# Mutational analysis of a nanobody designed against a Kazal-like protein

The target was a Kazal-like domain-containing protein from Allacma fusca.

Target sequence: MLSVKILIFYHFMISRLIISLWAQVDESTLFSCKKGFECWENATRVPEPVCSSDNVTFPNPAAMKCERICDPEIQKDYNGACTA

Starting nanobody, numbered sequentially along the chain: QVQLVESGGGSVQAGGSLRLSCAASGSISSFKAMAWFRQAPGKGREGVAVIPDGTYYADAVKGRFTISQDNAKNTLYLQMNSLKPEDTAMYYCAADDDFSESENGLEPYPWDYWGQGTQVTVSS

The two are predicted to dock like this:
Amino acid sequence: MLSVKILIFYHFMISRLIISLWAQVDESTLFSCKKGFECWENATRVPEPVCSSDNVTFPNPAAMKCERICDPEIQKDYNGACTA
Amino acid sequence: QVQLVESGGGSVQAGGSLRLSCAASGSISSFKAMAWFRQAPGKGREGVAVIPDGTYYADAVKGRFTISQDNAKNTLYLQMNSLKPEDTAMYYCAADDDFSESENGLEPYPWDYWGQGTQVTVSS
């Protein structure tokens, strides 16, 4: 009885860690450094694509601004996904 | 093209007051947020005061500085009271049209638009 509760507890903890790691891996390709990705983890997720001065499409302005922690010269080029 | 121009800097004795102004070329009501930053010699640019709903300040200036806007004059203000020598810095106006509550407005990264700065010198 107590051993089963402990096993269930560890399973939930491991599952939450795995889910968190998977989410981080998918989004880390947009960010040049860990601080930029950590900024994005706490950012709004409302979709509003923007094209950066480096011709990279970010999911919204908050994501591009988080990358500015890593690359201070990045700016918005225009609203919407990059076209060419 | 957005232009921000700061004014009102100068020299003052400790305990004195100054009011900084930031004039915008476009309508400031179109920005989601505005802020004042400062940079002392040999230090990074640091946030001083941020205005969206629920204005907030750096701990070092709380109770002494007040940020405000006058939309009719298209101007952002910083009232600086009880000035200290450690307040000596170049002061910058910043603005952003996409600012989000999840962003830390006291850090430089959220801000798209910057003025050229106005010097404040506080002597003891």

All structures and binding outcomes below were predicted, not measured.

## 1. D98→Y

D98, in the binder's CDR3 loop, touched target P61, formed a salt bridge with K76 and made a backbone hydrogen bond to K65. With tyrosine, predicted affinity was higher, and the mutation was carried forward. Y98 gave up the salt bridge but added packing against target E48 and A62, suggesting that broader surface contact outweighed the lost charge pair.

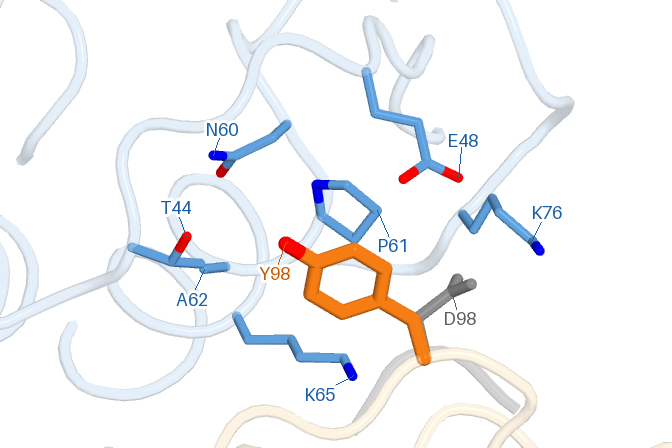
D98→Y near target E48, P61, A62 and K76, with the old side chain gray, the new one orange and target residues blue. The close-ups each come from a single predicted structure, whose polar contacts are dashed; the text counts only contacts that most of the models share.

## 2. S100→Y

S100 in CDR3 only grazed target T44. The tyrosine candidate ranked far worse than the best design so far. It could not be placed reliably on the target, and the serine's slight contact did not explain why.

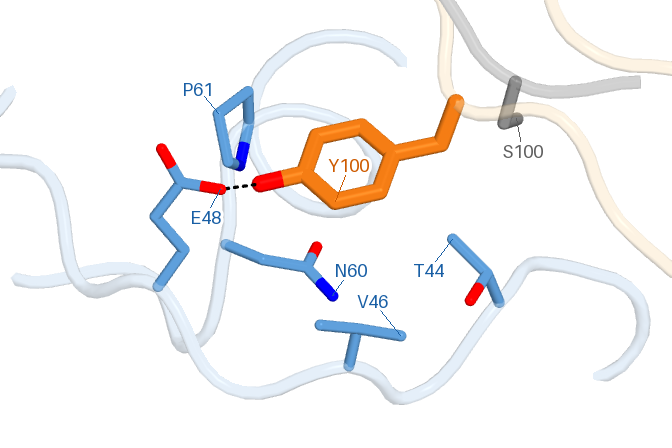
S100→Y beside target T44, E48 and P61.

## 3. D96→G and Y98→F

In CDR3, D96 formed a salt bridge with target K65, while Y98 lay against E48, P61 and A62. The pair of mutations was predicted to be strongly deleterious. No dependable complex emerged; the lost charge, glycine's flexibility or the missing hydroxyl could each have contributed.

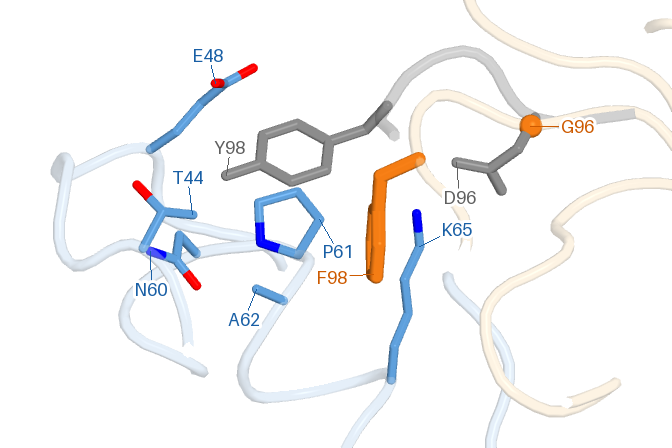
D96→G and Y98→F, overlaid on the earlier pose, near target E48, P61 and K65.

## 4. Y113→F

Y113 in CDR3 made marginal contact with target K76. Removing its hydroxyl was predicted to be neutral, and the mutation was not kept. F113 had no persistent target contact, consistent with a peripheral position. Binder E103 also lost its salt bridge to target K65, apparently at little cost.

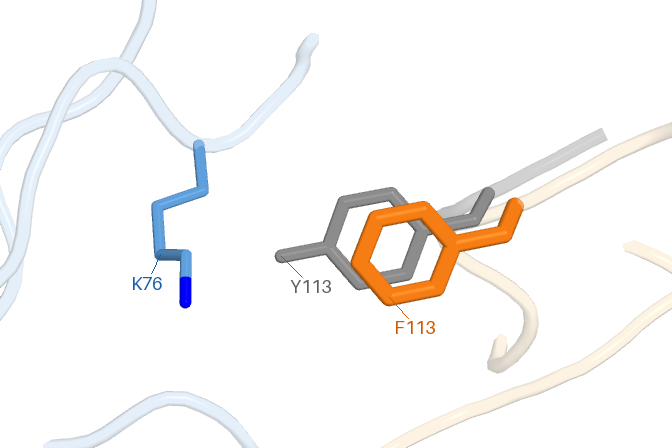
Y113→F beside target K76.

## 5. Y109→S

Y109 in CDR3 rested against target C39, K65, R68 and I69, with a backbone hydrogen bond to R68. Serine made a much poorer predicted binder. Its placement was uncertain, plausibly because so small a side chain could not cover this helical surface.

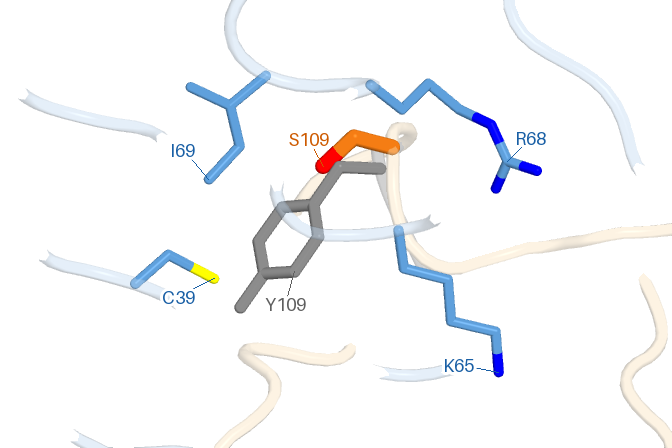
Y109→S, overlaid on the earlier pose, with target C39, K65, R68 and I69.

## 6. Y98→S, E107→L and W111→F

Within CDR3, Y98 covered target E48, P61 and A62, E107 had no lasting contact, and the W111 backbone bonded to target R68. Predicted affinity was far lower, with no well-defined binding mode. Losing the ring at 98 was a possible cause, but its effect was not isolated.

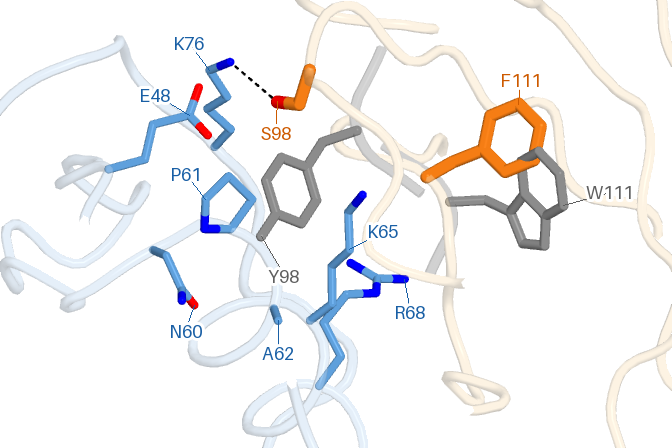
Y98→S and W111→F near target P61, A62 and R68.

## 7. D96→E, D97→Y and S100→W

CDR3 residues D96 and D97 formed salt bridges with target K65 and K76, respectively, and S100 brushed T44. The mutations were predicted to destabilize the complex greatly. No reliable arrangement was found; lengthening one acid, removing the other or adding bulk might have disturbed the fit.

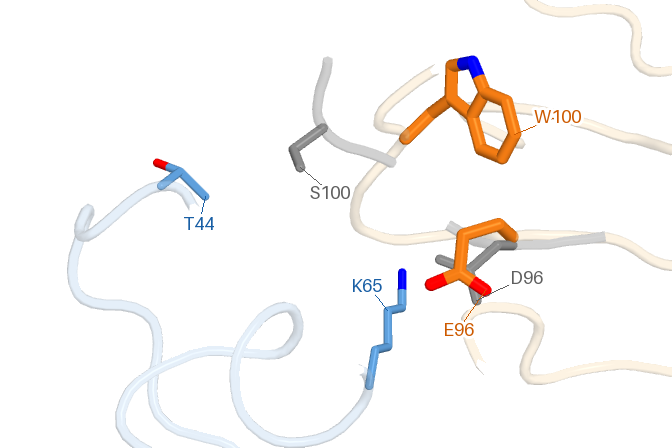
D96→E and S100→W, overlaid on the earlier pose, with target T44 and K65.

## 8. Y98→T and Y113→H

Binder Y98 contacted target E48, P61 and A62, whereas Y113 scarcely reached K76. This candidate ranked far worse and lacked a clear docking position. The earlier tolerance of Y113→F pointed toward position 98, although histidine at 113 was not tested alone.

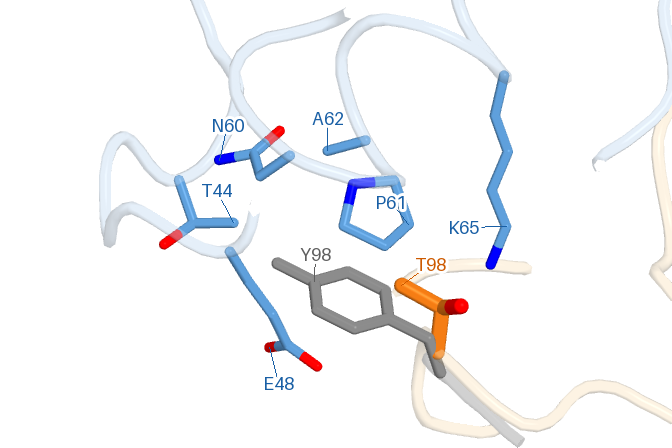
Y98→T, overlaid on the earlier pose, near target E48, P61 and A62.

## 9. Y98→W

This mutation enlarged the binder ring that lay over target E48, P61 and A62. It was predicted to be strongly deleterious, leaving the binding geometry unresolved. Aromatic character was evidently not enough, and the indole may have been too large or differently shaped for this site.

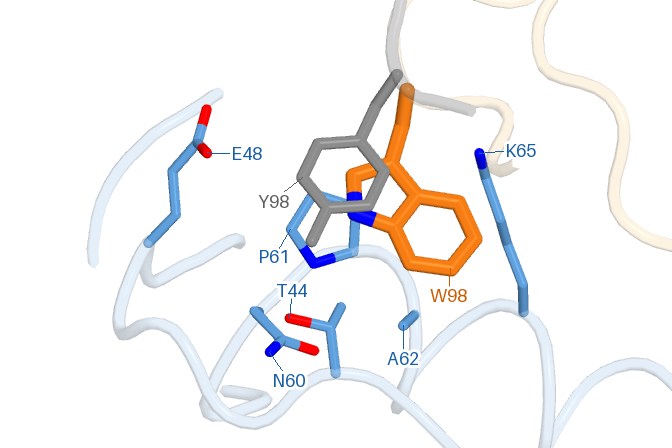
Y98→W, overlaid on the earlier pose, near target E48, P61 and A62.

## 10. F31→L, Y98→D and P110→E

F31 in CDR1 had no stable target contact. In CDR3, Y98 covered the patch around target P61, and the P110 backbone bonded to target K65. Predicted affinity was lower with the three mutations.

L31 remained uninvolved, and E110 kept the backbone bond. D98 regained its salt bridge to target K76 but sat close to the similarly charged E48, and binder E103 lost its bridge to K65. Repulsion and reduced packing probably contributed, in line with candidate 1.

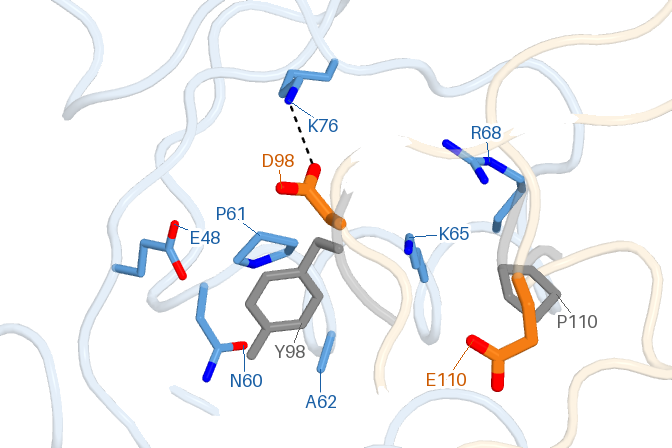
Y98→D and P110→E with target E48, K65 and K76.

## 11. Y109→F

Binder Y109 lay against target C39, K65, R68 and I69. Deleting only its hydroxyl gave a far poorer predicted binder with no trustworthy placement. The contacts did not explain this, since the hydrogen bond to R68 involved the backbone.

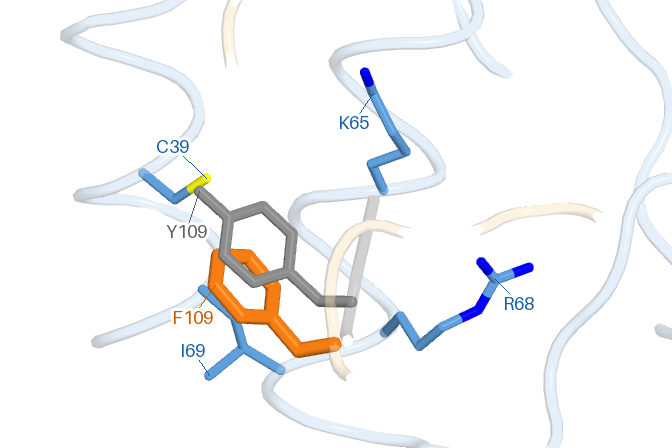
Y109→F among target C39, K65, R68 and I69.

## 12. S100→Y and E103→L

In CDR3, S100 lightly touched target T44, and E103 formed a salt bridge with K65. Together the mutations were predicted to stabilize the complex, and this candidate became the best design so far.

Y100 spread over target T44, P61 and A62, while L103 leaned against K65. Binder D112 gained a salt bridge to K65, although Y98 lost its A62 contact and its backbone bond to K65. Because S100→Y alone had been strongly deleterious, its effect depended on position 103. Leucine may have allowed the loop to resettle, covering the lysine's hydrocarbon stem while D112 paired with its charge.

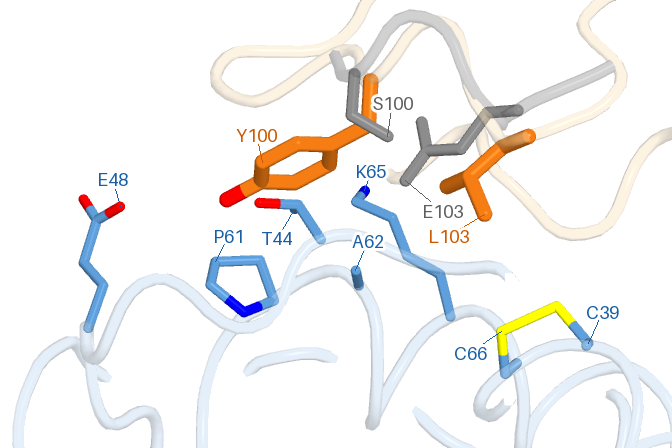
S100→Y and E103→L with target T44, P61, A62 and K65.

## 13. D97→L and D112→W

Binder D97 paired with target K76, and D112 with K65 and R68. The candidate ranked far worse than the best design so far and could not be docked with confidence. Neither replacement could form salt bridges, which probably left these basic residues poorly compensated.

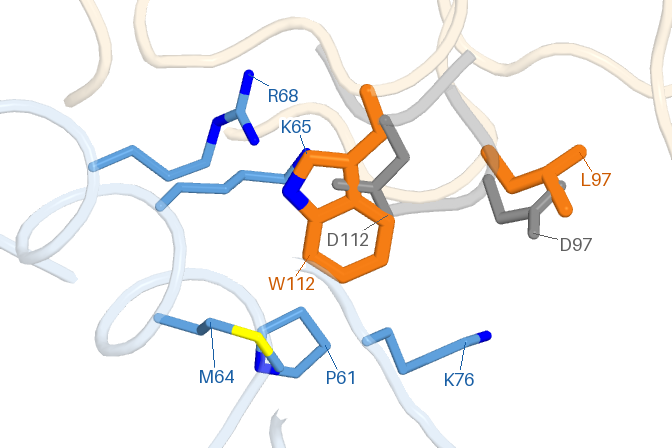
D97→L and D112→W near target K65, R68 and K76.

## 14. L103→F, G105→P and P110→V

In CDR3, L103 touched target K65, G105 had no consistent contact, and P110 bonded to K65 through its backbone. The combination was predicted to be beneficial, and all three mutations were carried forward.

F103 reached target C39, A62 and C66 as well as K65. P105 made no lasting contact, and V110 preserved the backbone bond. Fuller coverage of a largely nonpolar patch was a plausible explanation, but the proline changes could also have shaped the loop.

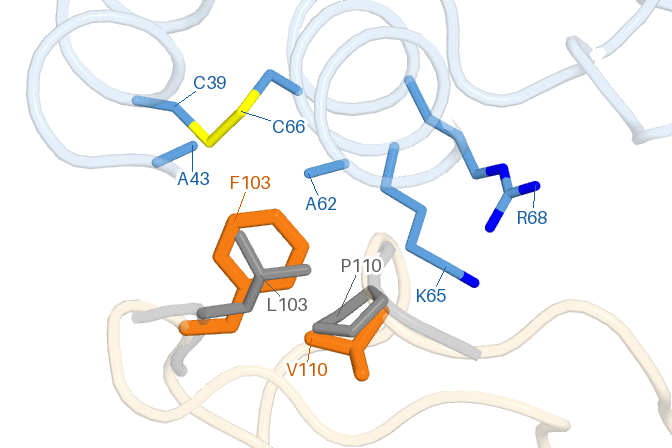
L103→F and P110→V with target C39, A62, K65 and C66.

## 15. D96→Q, Y100→R and D112→E

Binder D96 paired with target K65, D112 paired with K65 and R68, and Y100 covered T44, P61, A62 and K65. Predicted affinity was much lower, and no convincing complex formed. Removing an acid and adding arginine near K65 may have spoiled the charge match.

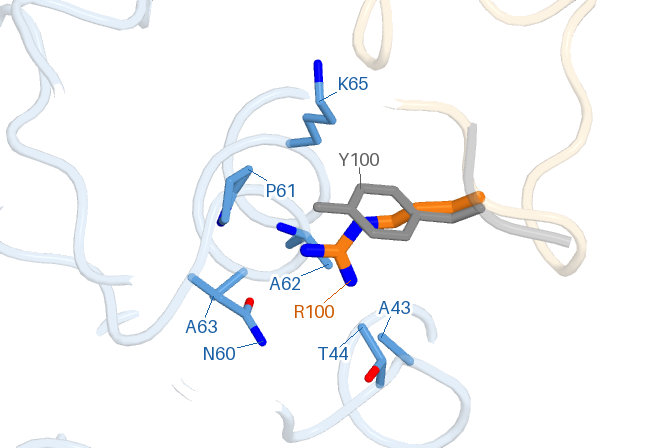
Y100→R, overlaid on the earlier pose, near target T44, P61, A62 and K65.

## 16. F103→I

Binder F103 sat against target C39, A62, K65 and C66. Isoleucine was predicted to destabilize the complex markedly. I103 touched only A62, and binder Y100 lost contact with K65. New contacts from Y98 to target E48 and N79, and from Y100 to E48, did not compensate. The β-branched side chain probably lacked the ring's reach, so hydrophobicity alone seemed insufficient.

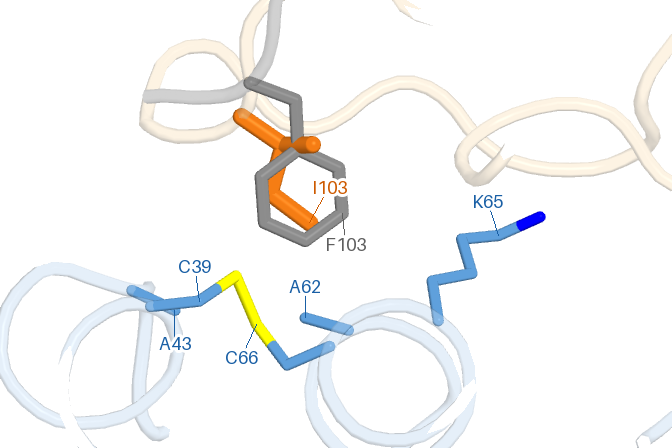
F103→I beside target C39, A62, K65 and C66.

## 17. Y98→H, Y109→S and D112→H

Binder Y98 touched target P61 and K65, Y109 lay along K65, R68 and I69, and D112 bridged K65 and R68. This was a much poorer predicted binder, with an uncertain orientation. Y109→S had already been deleterious alone and might have sufficed here.

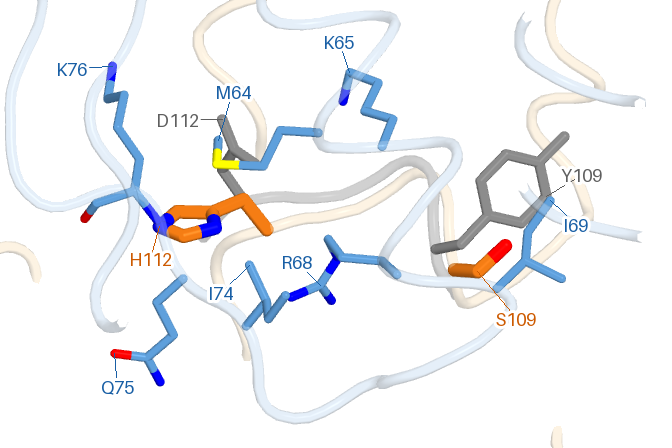
Y109→S and D112→H near target K65, R68 and I69.

## 18. Y100→L, W111→Y and D112→Y

Binder Y100 covered target T44, P61, A62 and K65, the W111 backbone bonded to R68, and D112 paired with K65 and R68. The candidate ranked far worse and had no reliable binding mode. Loss of the D112 salt bridges was a likely contributor, although that position was never mutated alone.

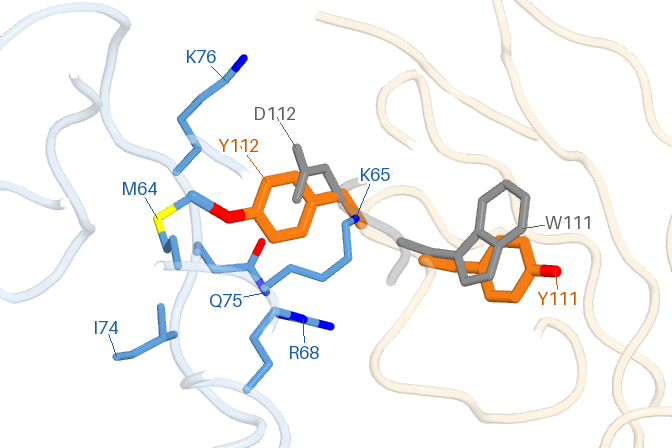
W111→Y and D112→Y near target K65, R68 and K76.

## Final design and target preferences

Candidate 14 was the best overall, carrying D98→Y, S100→Y, E103→F, G105→P and P110→V. It ranked far better than the starting nanobody, and its interface was predicted with moderate confidence.

Final sequence: QVQLVESGGGSVQAGGSLRLSCAASGSISSFKAMAWFRQAPGKGREGVAVIPDGTYYADAVKGRFTISQDNAKNTLYLQMNSLKPEDTAMYYCAADDYFYESFNPLEPYVWDYWGQGTQVTVSS

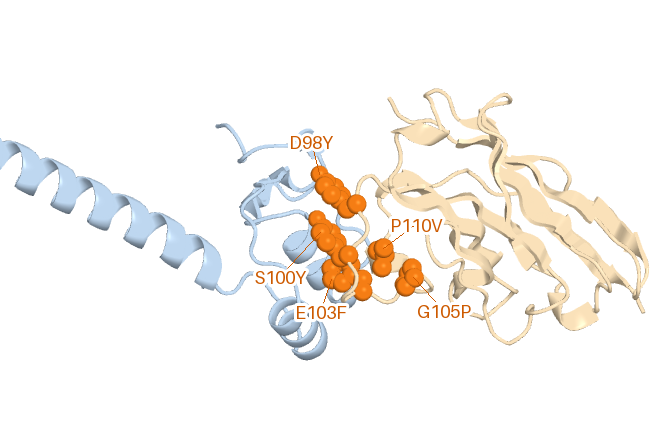
The final complex, with the target pale blue, the binder pale orange and side chains that differ from the start as orange spheres.

The predictions favored a CDR3 that surrounded target K65 with rings and acids. Binder Y98 and Y100 covered the surface around target P61, F103 lay against C39, A62 and C66, and Y109 extended along K65, R68 and I69. Tyrosine at 100 was favored only with E103 also replaced. Binder aspartates at 96, 97 and 112 matched the positive charges of target K65, R68 and K76, while positions 110 and 111 supplied backbone hydrogen bonds.

The predictions disfavored tryptophan at binder position 98, isoleucine at 103, and serine or even phenylalanine at 109. Small polar residues at 98 and replacement of the aspartates at 96, 97 or 112 also appeared best avoided, although that evidence came largely from combined mutations.